Interviewer: The target is a DOMON-like domain-containing protein from Stakelama.

Target sequence: MQLALSCHPDTPQSALSGITVTISPRRGACLSLSFRARGEVDAICWPGTEPRGEGPWTRADELWRHSCFEAFIARADAPGYREINLAMSDKWAGYRFSGYRADTARADDVALLAGKWRRLPERAELHALIELPPEYRRSDLMVGLSAVIEAKDGAKSYWALRHPAGSPDFHHADCFAARIAAPEAA

Starting minibinder: SRELVRKLIKRFYKYEPEGYDDDVWYLWFSQLERLVEMLEDGVPDEEIEEAFERDIEEYAEAVRRSRR

Backbone model:
């Protein structure tokens, strides 16, 4: 499925014409995501100078301080969620929460199986294969997709599938606007 | 197995092309997704390896075509 992110109305920007995310057909506890930002890519502060990633990917915290892409994954039938952050610097992070911003910890039960990104003059693309905890395999998932975009002109914009009322808040349940059905048994 | 698929993903990174047209770029990622699909479908490791070797050859041909 292909989904468009909305820029939060309180954080206007002019560099990008849009951000879309493609979710590939689900494979058990694995999630395949493709983020595409279109517009004046060179007007964005990216976390590195290279036009594409060379790997290897490593974990780092606080990736949201700069331009990054994010996915939030909850089971439709259980509390808690996982947050995945992906940066165009071959850096990623995984966190787990027992509820809204509760009991934050590094998630050792998620992995980035593969990641690849490139920046072209009019689009930036990031692809990720994410392994989720085994108990996610048989549940419907509620997914939030988001981006933090820092422009060279100083504007910082917040993009999500859906925004709650008030300030940007990607952890809010309203942001988990994509439902991905559990896979059928073979 | 999960161990095999992780190993094959790492091998496939070695085939990253020097330049990217869109067809080669998307084919590369779709072949990684196929490894995960086979794992989740319970495909035996021997069959996964055979499919991977065919996928490598298909990718190499696509890269050659993109240059001409």

Designer: Every structure and outcome here is a computed prediction, with nothing measured in a lab.

Interviewer: What does L32D do to the binder?

Designer: It scores far below the starting design. L32, on the binder's second helix, only grazes target A114 and L129, yet with aspartate the binder cannot be placed reliably. A charge is probably costly in these nonpolar surroundings, so leucine stays.

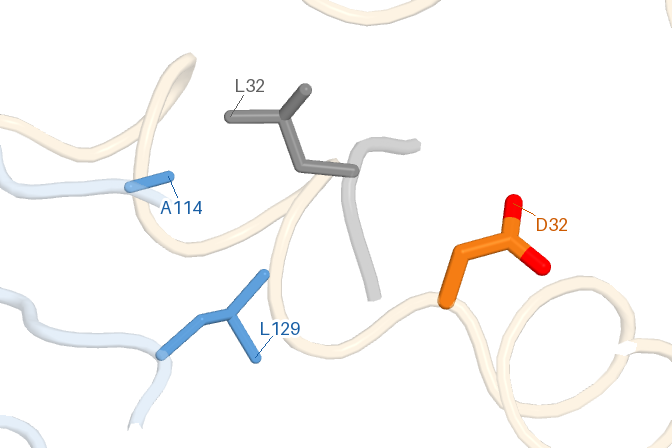
L32D is laid onto the earlier pose, with the old side chain gray, the new one orange, and target A114 and L129 blue. The close-ups each come from a single predicted structure, whose polar contacts are dashed; some don't hold up in repeat predictions, and the text doesn't count them.

Interviewer: And Y26D, on the same helix?

Designer: Predicted binding hardly changes. Tyrosine hydrogen-bonds to target E125 and rests against H127, while aspartate just brushes target R36. The tyrosine's contacts seem dispensable, but the substitution is not kept.

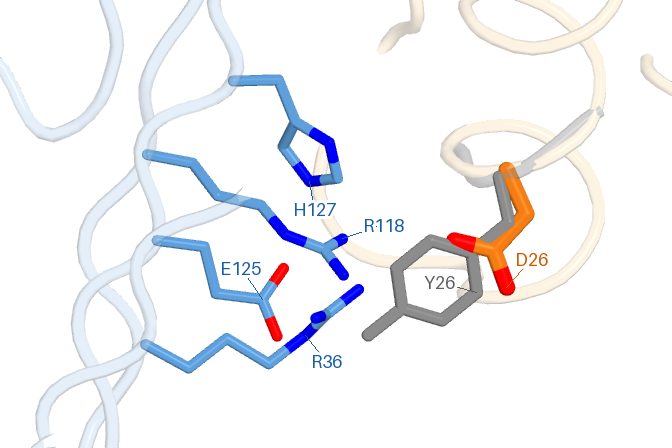
Y26D is shown with target R36, R118, E125 and H127.

Interviewer: What about R6Q+Y26R?

Designer: That variant is predicted to bind more weakly and is dropped. Binder R6, on the first helix, lies against target L113 and forms a salt bridge with E131. Neither new residue holds a steady contact, the binder shifts, and its Y13 leaves target A114 and G115. Either substitution could be responsible.

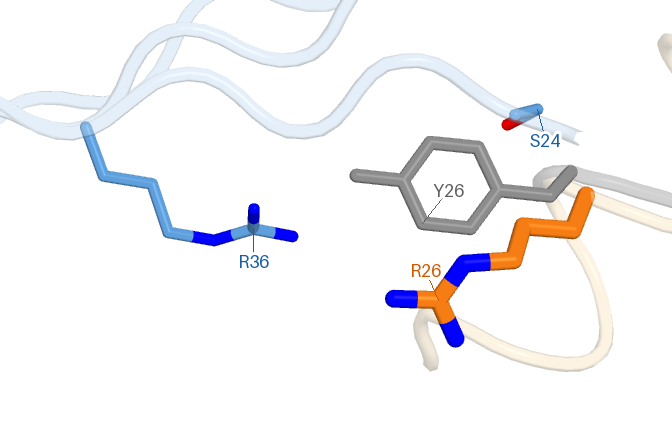
Y26R is shown near target S24 and R36, with the old binder laid onto the new pose.

Interviewer: How does W25N fare?

Designer: It brings a large predicted loss. Binder W25 lies against target K116, W117, R118 and H127, and hydrogen-bonds to E125 and H127. With asparagine, no dependable pose emerges, probably because a small amide cannot cover the strand surface that the broad ring does. Tryptophan stays.

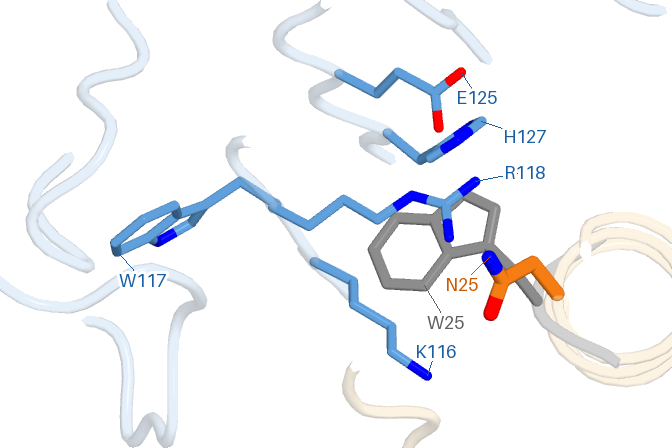
W25N is laid onto the earlier pose beside target K116, W117, R118, E125 and H127.

Interviewer: What happens with L32M?

Designer: It scores about level with the start and is not adopted. Methionine skims target A114 and L129 just as leucine does. Together with the aspartate result, this suggests that being nonpolar matters more here than exact shape.

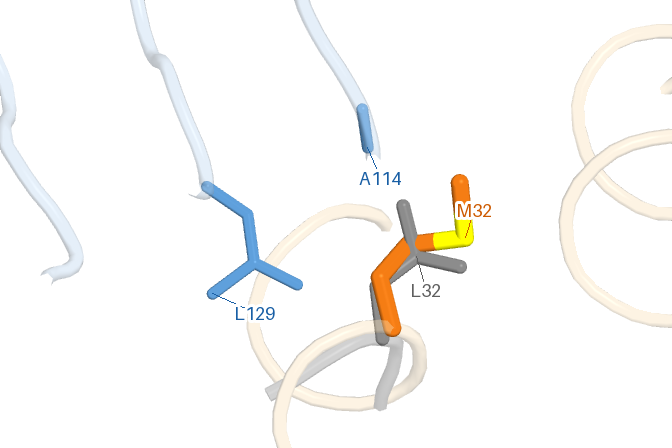
L32M is shown with target A114 and L129.

Interviewer: And E40N?

Designer: Predicted binding is essentially unchanged, so glutamate remains. Binder E40, late in the second helix, sits against target R27 and pairs with R137. Asparagine gives up that salt bridge but hydrogen-bonds to the R27 backbone, which may compensate, even though binder E37 loses its hold on that arginine.

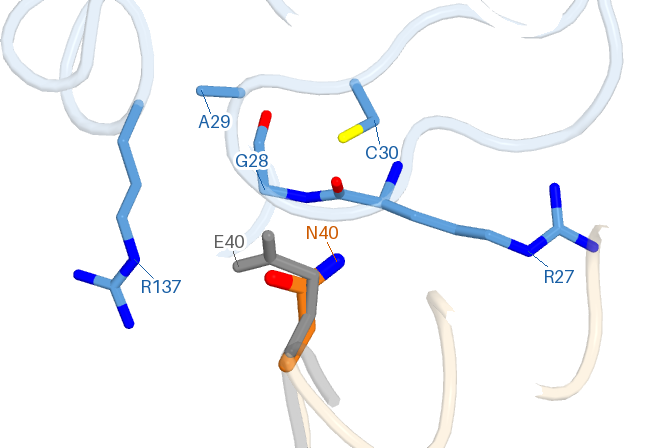
E40N is shown with target R27, G28, A29, C30 and R137.

Interviewer: What does R2M do?

Designer: It is predicted to strengthen binding, and this variant becomes the working design. Arginine, early in the first helix, forms a salt bridge with target E131. Methionine still touches E131 and also reaches target L113. The added hydrophobic contact plausibly outweighs an exposed charge pair.

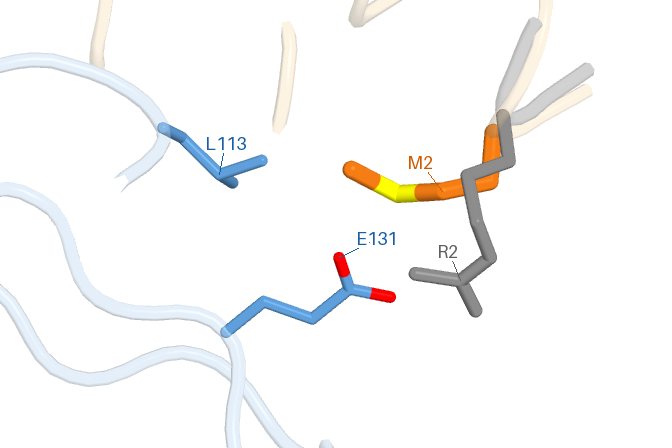
R2M is shown with target L113 and E131.

Interviewer: How about E40K on that background?

Designer: It scores below the working design and is set aside. Glutamate contacts target R27 and G28 and pairs with R137, whereas lysine pairs with target E131 and leans on R137. The binder shifts, taking its M2 and R6 away from target L113. The reversed charge may pull it into a poorer position.

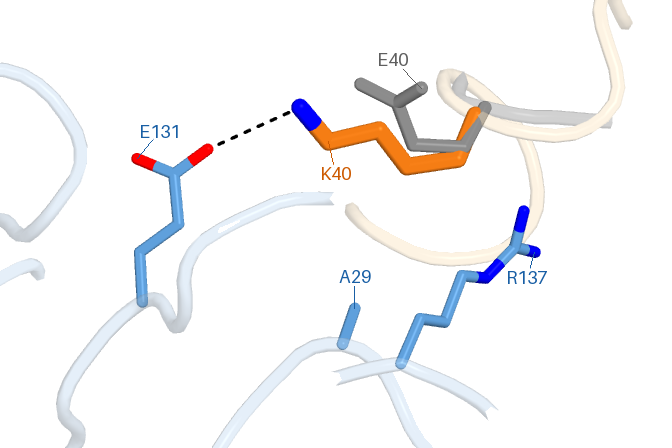
E40K is shown with target A29, E131 and R137, with the old binder laid onto the new pose.

Interviewer: And E40L?

Designer: The predicted loss is large, so E40 stays. Leucine keeps only the contact with target R27. Since asparagine is tolerated without the salt bridge, the likelier problem is that leucine offers no polar group beside this target loop.

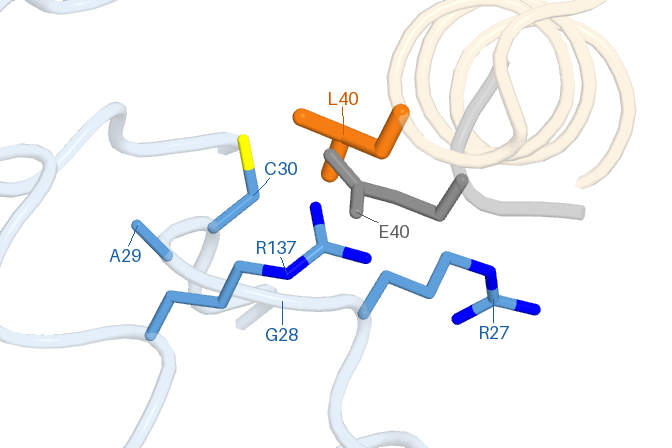
E40L is shown with target R27, G28, A29, C30 and R137.

Interviewer: What comes of F29W?

Designer: This variant is predicted to bind more tightly and is carried forward. Phenylalanine, midway along the second helix, covers target H127, A128 and L129. Tryptophan keeps those, extends to A114, G115 and K116, and hydrogen-bonds to target S32. Binder E40 also trades its salt bridge for hydrogen bonds to the backbone of target G28 and A29. Which of these changes matters is unclear.

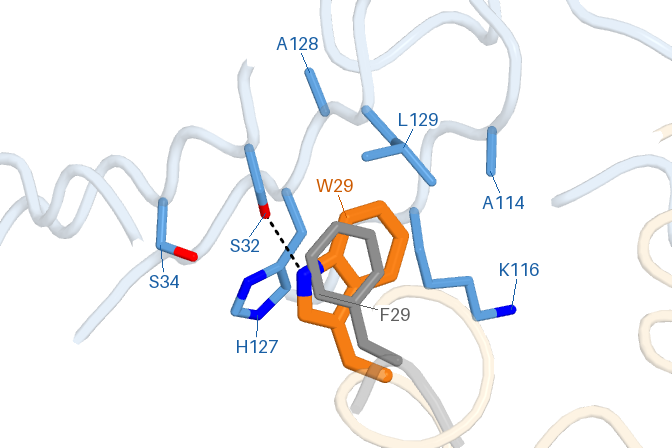
F29W is shown with target S32, A114, K116, H127, A128 and L129.

Interviewer: What about W29V?

Designer: It scores roughly the same as the working design, which keeps tryptophan. Valine touches only target H127, although binder W28 picks up target A114 and G115. That neighbour may compensate, but the contacts do not really explain why such a small residue does as well.

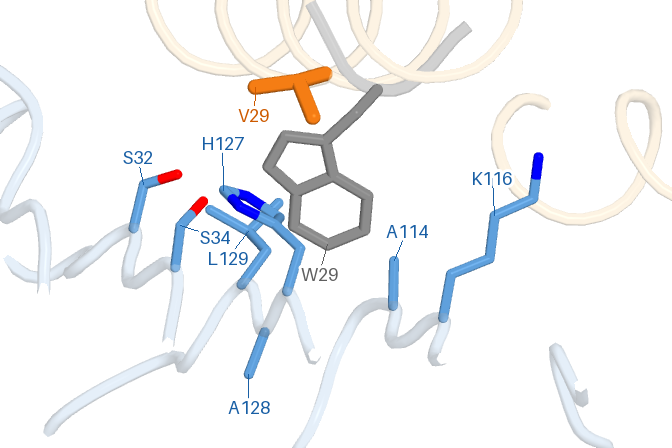
W29V is shown with target S32, A114, K116, H127, A128 and L129.

Interviewer: And K14V?

Designer: There is no appreciable predicted change. Neither residue at this first-helix position makes a lasting target contact, which probably explains the indifference. Lysine is retained.

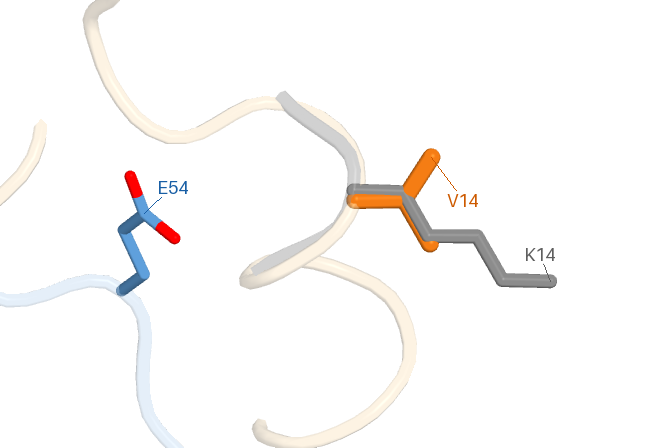
K14V is shown with target E54.

Interviewer: How does W29N fare?

Designer: It is predicted to weaken binding, so W29 stays. Like valine, asparagine retains only target H127, and here binder Y13 also loses its hydrogen bond to the target G115 backbone. As the two are similar in size, polarity seems the likelier cause on this partly hydrophobic patch.

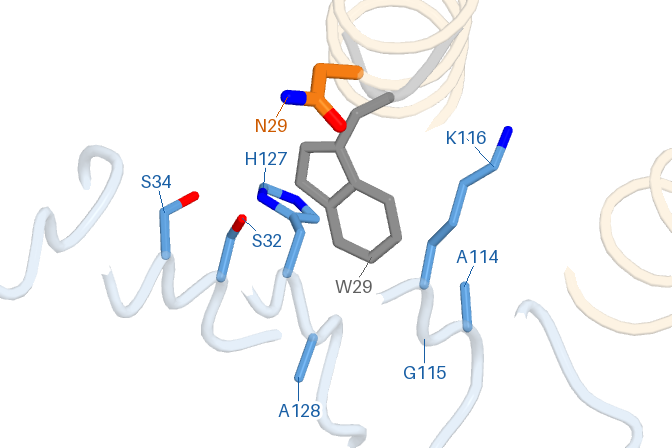
W29N is shown with target S32, A114, G115, K116, H127 and A128.

Interviewer: What happens with W25A+V36M?

Designer: The pair scores far below the working design and is discarded. Alanine removes the ring spanning target K116 to R118 and H127, while methionine replaces a valine nestled against target C30 and L129. No reliable pose remains. The W25N result makes the missing ring a suspect, but V36M may contribute.

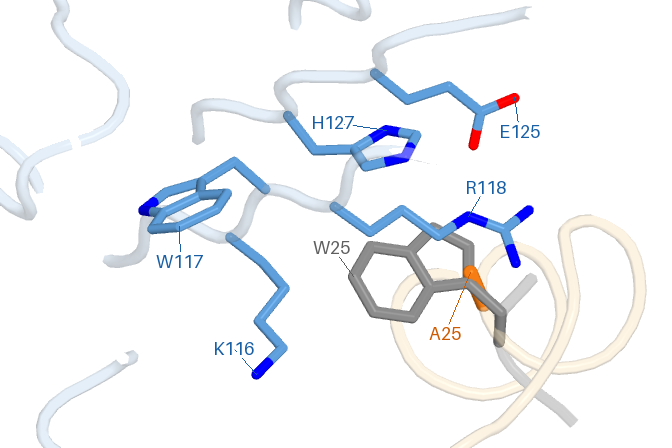
W25A is laid onto the earlier pose beside target K116, W117, R118, E125 and H127.

Interviewer: And Y20E+D22L?

Designer: Together they give a predicted gain, and both are kept. In the binder's loop, Y20 touches target R118 and L120, while glutamate has no steady partner. Early in the second helix, D22 forms salt bridges with target R118 and R123, while leucine simply lies against R118.

Nearby, binder E16 gains a salt bridge to target R52, the binder's P17 backbone hydrogen-bonds to target K116, and binder Y13 meets target P56. Some contacts go, including binder W25's hydrogen bond to target H127. The loop may settle more favorably, but neither substitution can be credited alone.

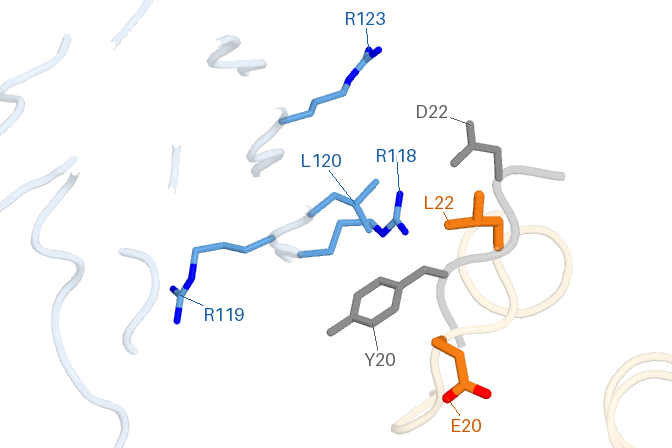
Y20E+D22L is shown with target R118, R119, L120 and R123.

Interviewer: Which design comes out best overall?

Designer: The one carrying R2M+Y20E+D22L+F29W. It scores far above the start, and its interface is confidently predicted.

Final sequence: SMELVRKLIKRFYKYEPEGEDLDVWYLWWSQLERLVEMLEDGVPDEEIEEAFERDIEEYAEAVRRSRR

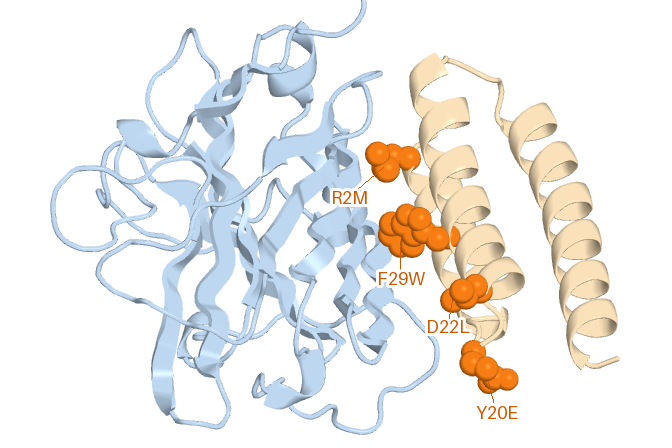
The final complex has the target in pale blue and the binder in pale orange, with R2M+Y20E+D22L+F29W as orange spheres.

Interviewer: So what does this target want from a binder?

Designer: The predictions favor a nonpolar helix face against the target's strands, built around binder W25 over target K116 to R118 and H127. At binder position 29, tryptophan scores above phenylalanine and valine does about as well as tryptophan, while position 32 accepts leucine or methionine.

At the edges, they favor methionine at binder position 2 beside target L113, glutamate or asparagine at 40 beside the target's R27 loop, and binder E20 with L22 as a pair. Binder positions 14 and 26 show some tolerance. They disfavor shrinking W25, or placing aspartate at 32, asparagine at 29, or lysine or leucine at 40, as well as combining R6Q with Y26R.